The target was quinol monooxygenase.

Target sequence: MSDSVVAVVTFRPLPGRGPEVVELLAPIIAGVHEEPGCLLYALNEASDGSFWFVEKWATAADAERHSRSSPALPVLAERLSPLLEGVPVIVQGVAHPLGDPVKGAL

Starting minibinder sequence: MDELIEEIKRLIREFFRANGRPVDEAEVERIARRIEREADPEDDDEEALEKALLRLTRRGENPYETFLFAHIRAQLKRR

Structure prediction before any mutation:
């Protein structure tokens, strides 16, 4: 039995480019939501202007397929990187669902 | 070409450090050579490397490398 996979990707747009990032990502995110096993793919913005994706995939195989074959990732990398200040940071792991099964898990 | 390759190596090291990965100079060299081998020798150096990075980005074989190539491309275009 495969466990779900969660990931967080953080990045910072160049000054003033946050709205452009949101506009760029909207259709890309919509496409990723159609990929097999995508349980969560959500963009968030902090008060300091940094952004992060939160992702959840039903199985390791689904996450691997997304990583190796999704047409969205090369497009995302190509189009997002020119808008960024510095290097995006990627963290992937497994969930530790605690407490309420909806509230305590990604 | 040599100046551009050294800049690419600096960017690879930056990417590894930012993502909490150890900087292995042998791996830095191998990645830089991969980018250089992808470059079409008939293009000007900057154009050749930019196009090589785009092809590697679009190939999408490894998400960390995909974002690395795209980051390098973006930084080289800002020069």
């Amino acid at each position: 039995m495969s466990d779900s996979v969660v990931a967080v990707v953080t990045f910072r747009p160049l000054p003033g480019r946050g709205p452009e990032v949101v506009e760029l990502l909207a259709p890309i995110i919509a496409g990723v939501h159609e990929e097999p096993g995508c349980l969560l793919y959500a963009l968030n913005e902090a008060s300091d202007g940094s952004f992060w994706f939160v992702e959840k995939w039903a199985t390791a195989a689904d996450a691997e397929r997304h990583s190796r074959s999704s047409p969205a990732l090369p497009v995302l990398a190509e189009r997002l990187s020119p808008l960024l200040e510095g290097v995006p940071v990627i963290v992937q792991g497994v969930a530790h669902p605690l407490g309420d099964p909806v509230k305590g898990a990604l | 070409m040599d100046e551009l390759i050294e800049e690419i190596k600096r960017l690879i090291r930056e990417f590894f450090r930012a993502n909490g990965r150890p900087v292995d100079e042998a791996e830095v060299e191998r990645i830089a050579r991969r980018i250089e081998r992808e470059a079409d020798p008939e293009d000007d150096d900057e154009e050749a490397l930019e196009k090589a990075l785009l092809r590697l980005t679009r190939r999408g074989e490894n998400p960390y490398e995909t974002f690395l190539f795209a980051h390098i491309r973006a930084q080289l275009k800002r020069r």

All complexes described here were modelled by computer, and the binding outcomes drawn from them are predictions, not measurements.

The first variant, Y64F, ranked better than the starting design and became the incumbent. In the binder's fourth helix, tyrosine and phenylalanine alike only grazed target I90, but binder F15 gained packing against target P88, and binder P63 against target L73. Removing the hydroxyl may have let this largely nonpolar surface settle more closely.

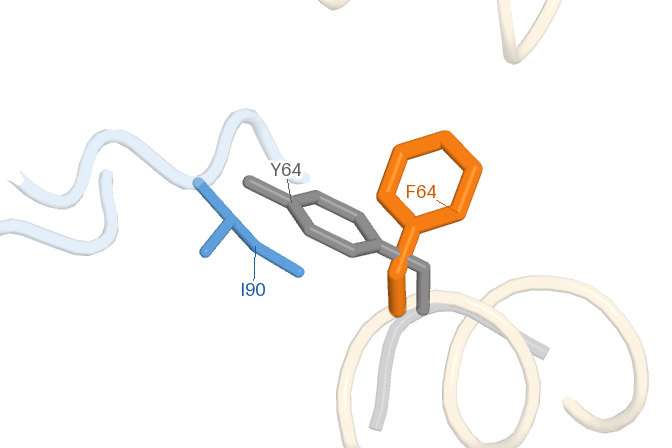
Y64F is shown beside target I90, with the old side chain gray, the new one orange and target residues blue. Here and below, any dashes link polar atoms that lie close in one sampled model; only those that persist from model to model count as bonds in the text.

With F15I + E61Y, the modelled interaction got weaker. In the first helix, isoleucine kept the contact with target V87 but lost P88, and binder N19 lost its hydrogen bonds to the target backbone at P88 and I90. Loop position 61 stayed marginal to target S67 and R68. The losses clustered around position 15, although neither edit was tested alone.

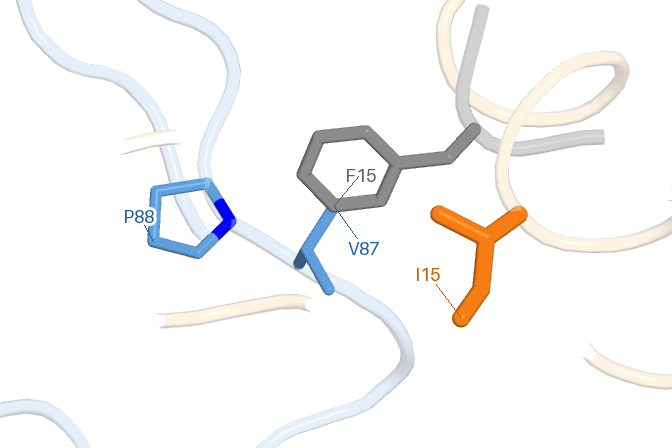
F15I is shown with target V87 and P88.

E14L + F64S ranked far worse. Leucine did not maintain the glutamate's packing against target V87, and serine lost the light touch on target I90. Binder F15, A18 and N19 also gave up contacts with target V87 or P88. The first helix appeared to have loosened, through either edit or both.

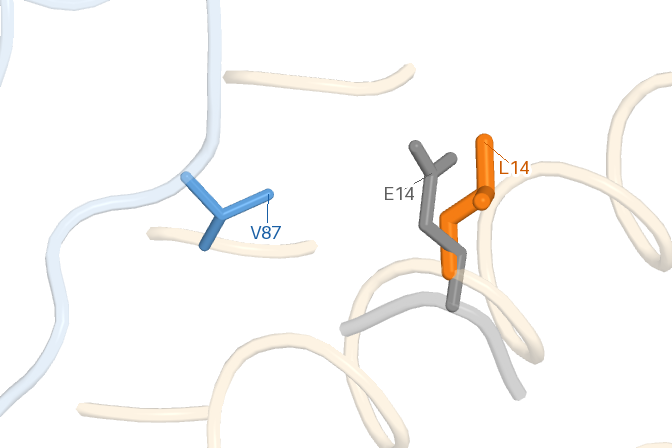
E14L is shown with target V87.

A48G was predicted to be harmless but brought no advantage, and it was not kept. Neither alanine nor glycine at this third-helix position contacted the target steadily, and the small contact shifts elsewhere left the ranking about the same.

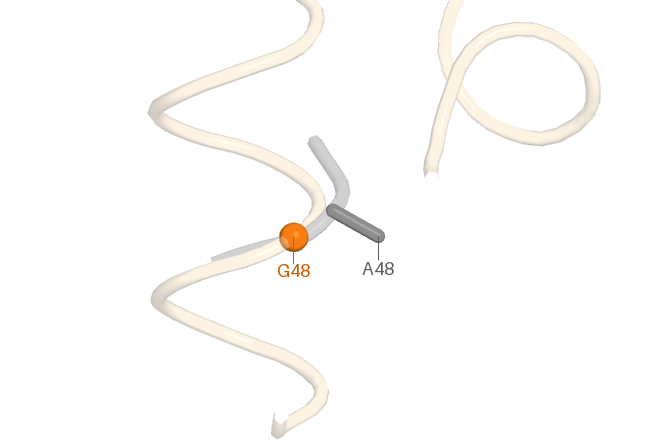
A48G is shown with no target residue near enough to draw.

The modelled interface deteriorated with F15W. Tryptophan lay against target V87 and P88 as phenylalanine had, but binder N19 lost its packing on target V89, and binder P63 on target L73. The larger ring reached no new partner and may have nudged the binder out of place.

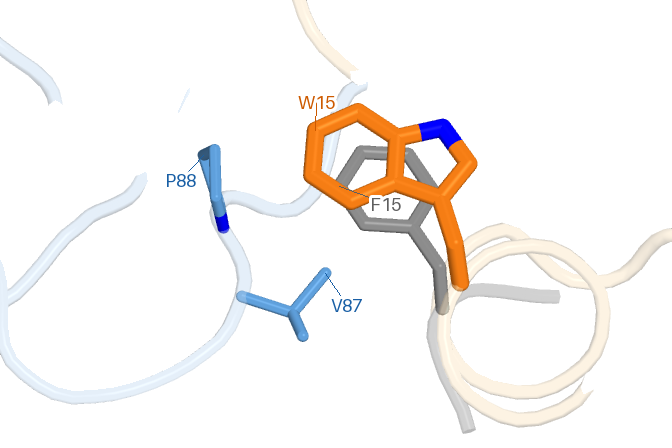
F15W is shown with target V87 and P88.

F67N + R78L ranked far worse, and no reliable binding arrangement emerged. In the incumbent's fourth helix, F67 had covered a hydrophobic patch of target L76, A77, P88 and I90, while R78 had hydrogen-bonded to the target backbone at P82 and L84. A small polar amide is a poor match for such a patch, and a leucine side chain cannot donate hydrogen bonds, so either edit could have contributed.

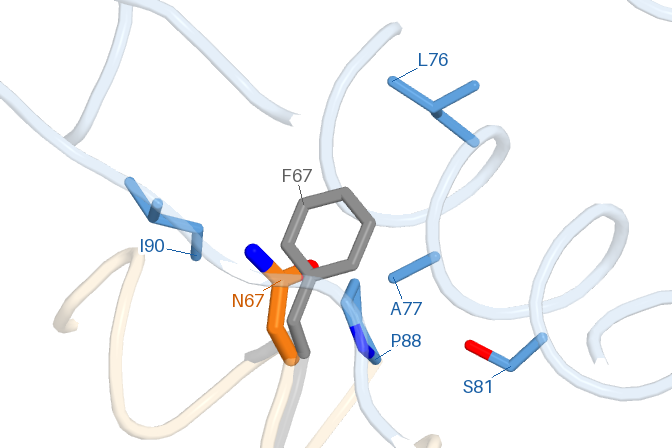
F67N, overlaid on the incumbent's pose, is shown with target L76, A77, S81, P88 and I90.

L54R + A74H was expected to hurt considerably. Binder L54, in the third helix, had packed against target E78, which arginine scarcely reached despite its complementary charge. Histidine extended the alanine's contact with target S81 to P82, and binder R73 gained a salt bridge to target E78. However, binder R78 lost its hydrogen bonds to the target backbone and binder A18 left target V87, losses that apparently outweighed the gains.

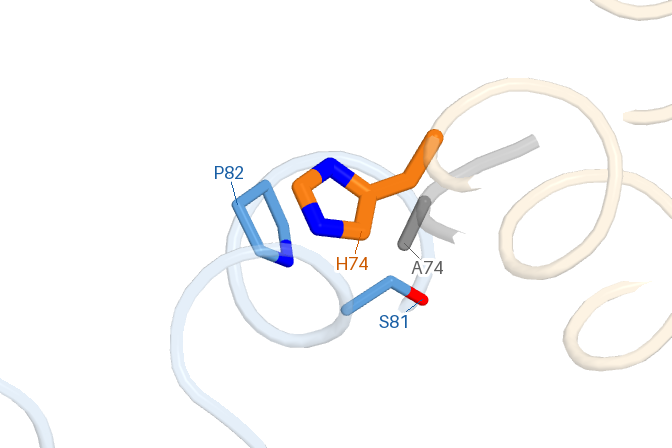
A74H is shown with target S81 and P82.

A70H alone was predicted to be very harmful, leaving the binder without a dependable pose. The alanine, in the fourth helix, had rested directly on target A77. Two such small side chains let helices approach closely, and an imidazole ring probably could not fit between them.

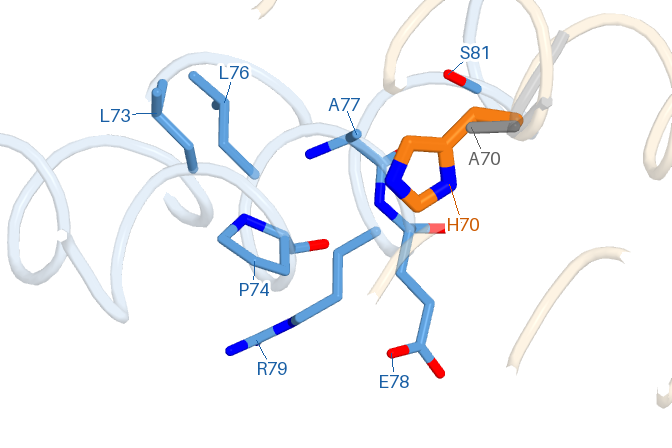
A70H, overlaid on the incumbent's pose, is shown with target A77 and neighbours including L73, P74, E78 and S81.

The variant carrying E14M + R73Y ranked worse. Methionine, like leucine before it, failed to hold the contact that binder E14 made with target V87. Tyrosine lost even the arginine's slight contact with target E78. Neither new side chain engaged the target steadily, and their separate effects were unresolved.

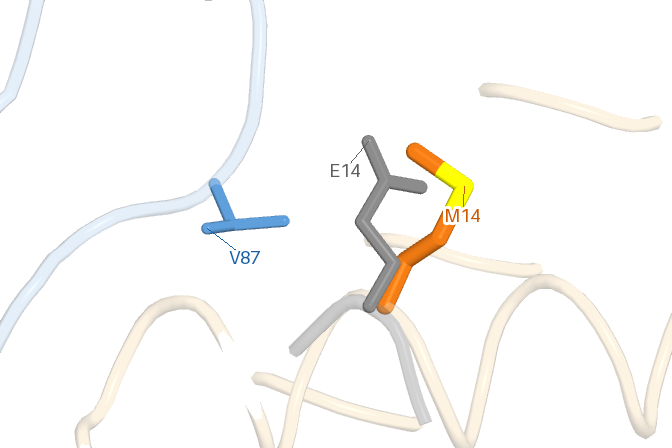
E14M is shown with target V87.

F67L + R78L made the modelled interaction much weaker. Leucine at 67 retained target A77 and I90 but missed L76 and P88, suggesting that hydrophobicity without the ring's breadth covered too little of the patch. Leucine at 78 offered no lasting contact in place of the arginine's hydrogen bonds. Binder P63 also slipped off target L73.

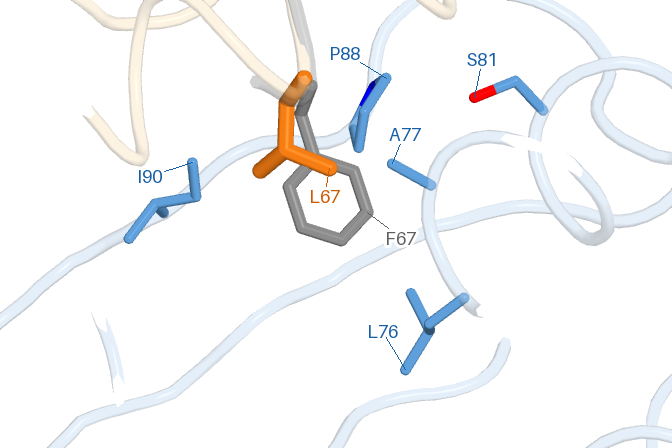
F67L is shown with target L76, A77, S81, P88 and I90.

For A18L + A70E, the ranking was far worse and the binder could not be placed with confidence. Both binder alanines had sat directly against the target, A18 on V87 and A70 on A77. Either larger side chain might have crowded its partner, and glutamate also brought a negative charge near target E78.

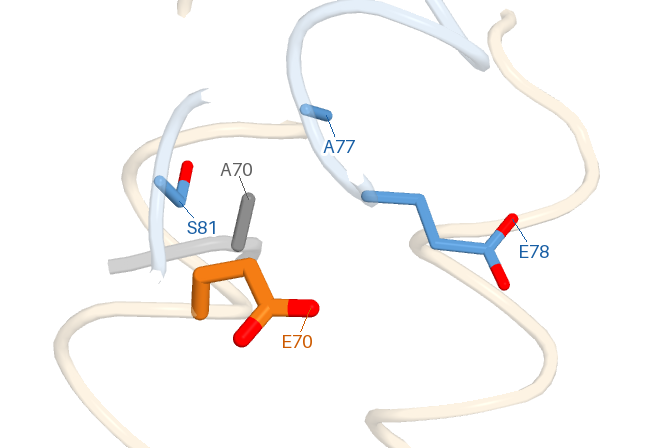
A70E is shown with target A77, E78 and S81.

The modelled interface deteriorated sharply with T57A + F67Y. Binder position 57, in the third helix, went from packing on target E78 to brushing A77. Tyrosine at 67 kept target P88 and I90 and reached V9, but left L76 and A77, while binder P63 lost target L73. The hydroxyl may have drawn the ring toward the target's strands, though the loss of threonine could also have mattered.

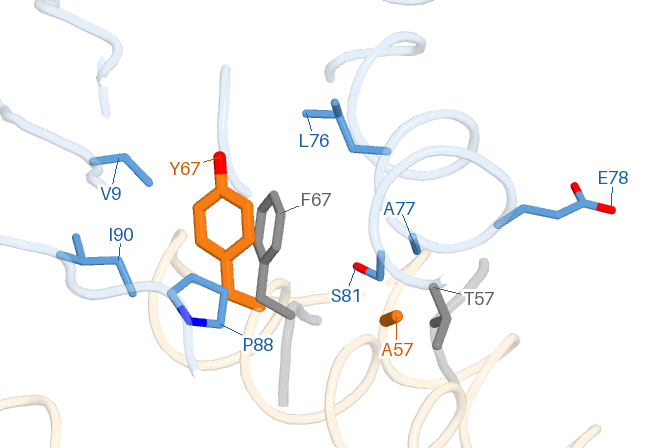
F67Y and T57A are shown with target residues including V9, L76, A77, E78, P88 and I90.

P63Y + R73W was predicted to be helpful, and this variant became the incumbent. Tyrosine kept the proline's packing on target S67 and L73, added I90, and hydrogen-bonded to target E55. Its backbone also formed a hydrogen bond with that of target S67, plausibly because proline lacks the amide hydrogen that other residues supply. Tryptophan packed against target E78 and P82, where arginine had only skimmed E78. Both fourth-helix positions gained contacts, so the credit could not be divided.

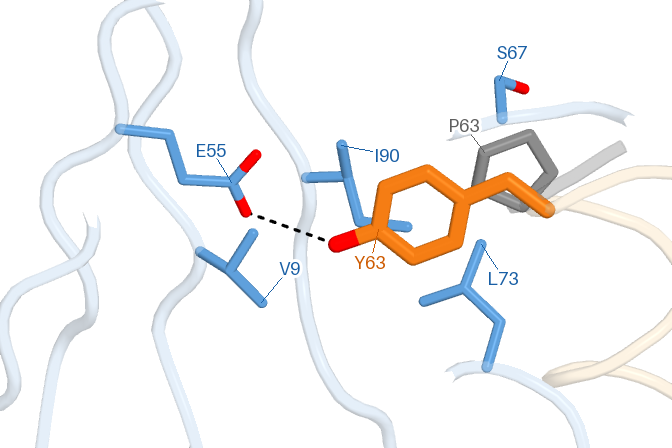
P63Y is shown with target V9, E55, S67, L73 and I90.

A74I left the ranking essentially unchanged and was not carried forward. Isoleucine kept the alanine's packing on target S81 and added P82. This position evidently had room for a larger nonpolar group, but the extra contact brought no predicted benefit.

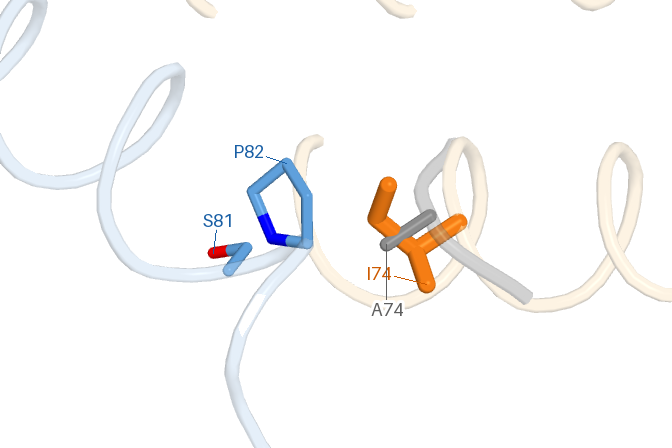
A74I is shown with target S81 and P82.

R78H was expected to hurt. The binder's arginine had packed against target L14 and hydrogen-bonded to the target backbone at S81, P82 and L84, whereas histidine only grazed P82. Arginine's length and spread of hydrogen-bond donors probably suited the carbonyls exposed at the end of this target helix, which a shorter side chain could not satisfy.

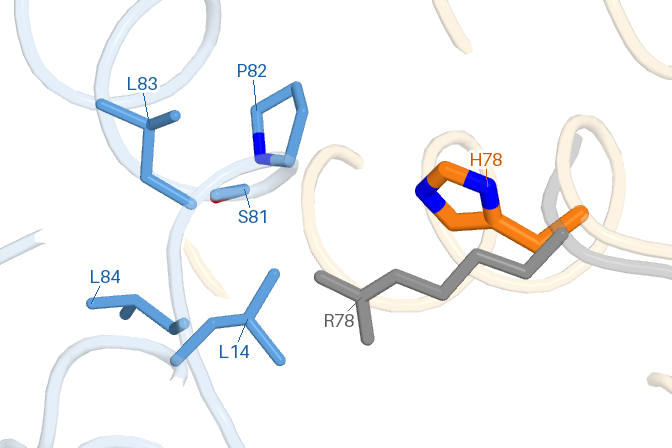
R78H is shown with target L14, S81, P82, L83 and L84.

On its own, A70E ranked far worse, again with no reliable pose. This edit was therefore sufficient to disrupt the modelled complex without A18L. Since histidine had done the same, lack of space against target A77 was a likelier common cause than negative charge.

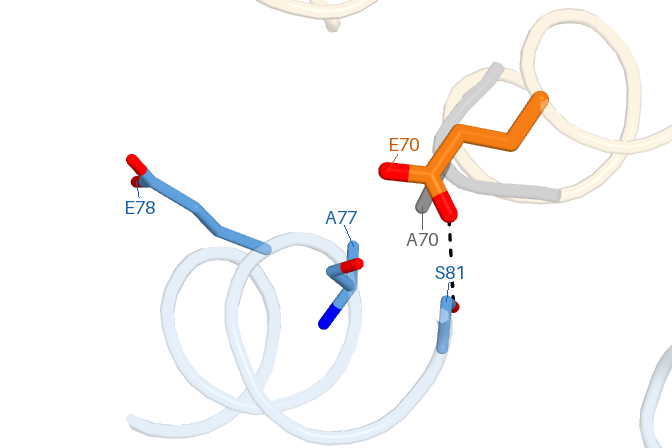
A70E is shown beside target A77, E78 and S81.

With Y63R, the modelled interaction got stronger, and the variant replaced the incumbent. Arginine turned the hydrogen bond to target E55 into a salt bridge and added hydrogen bonding to S67, while preserving the backbone pairing there and the packing on target S67, L73 and I90. Its long aliphatic stem could apparently serve in place of the ring while delivering a positive charge to the glutamate.

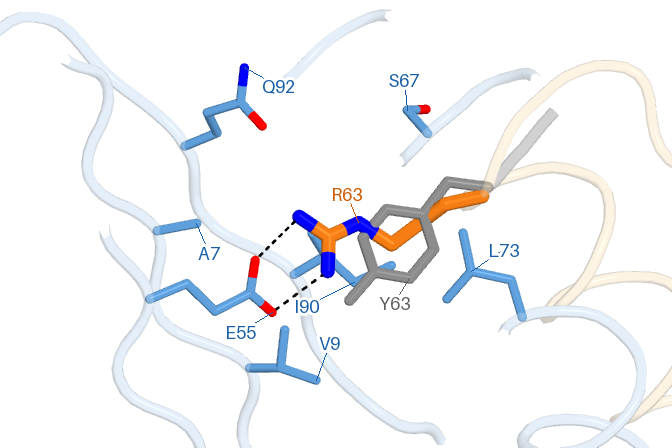
Y63R is shown with target residues including E55, S67, L73 and I90.

This last variant was the best overall. It differed from the start by P63R + Y64F + R73W, ranked far better, and had a confidently predicted interface.

Final sequence: MDELIEEIKRLIREFFRANGRPVDEAEVERIARRIEREADPEDDDEEALEKALLRLTRRGENRFETFLFAHIWAQLKRR

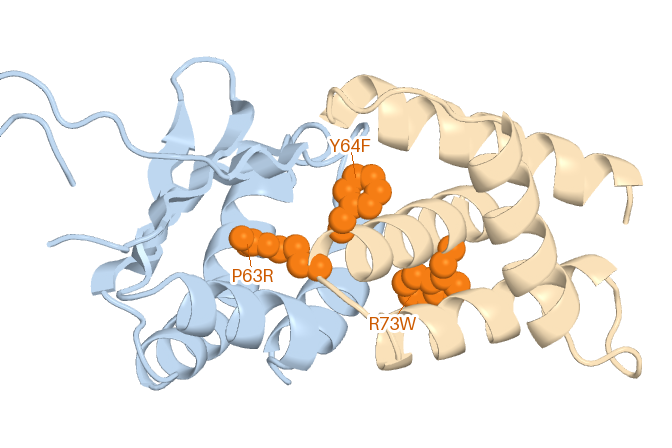
The final complex is shown with the target pale blue, the binder pale orange and side chains that differ from the start as orange spheres.

The predictions favored a binder whose fourth helix carried most of the interface. They preferred arginine at 63 to pair with target E55, phenylalanine over tyrosine at 64, alanine at 70 against target A77, and arginine at 78 to reach the target backbone around P82 and L84. Phenylalanine at 67 appeared best suited to the hydrophobic patch around target L76, A77 and P88, and tryptophan at 73 to target E78 and P82, though both positions were only changed alongside others. Position 74 accepted alanine or isoleucine. In support, binder E14, F15 and A18 packed around target V87, binder N19 hydrogen-bonded to the adjoining backbone, and binder L54 and R58 met target E78.

The clearest changes to avoid were a large side chain at 70, histidine at 78 and tryptophan at 15. Variants replacing F67 or E14 also consistently ranked worse, and added bulk or hydrophobicity was no guarantee of stronger predicted binding.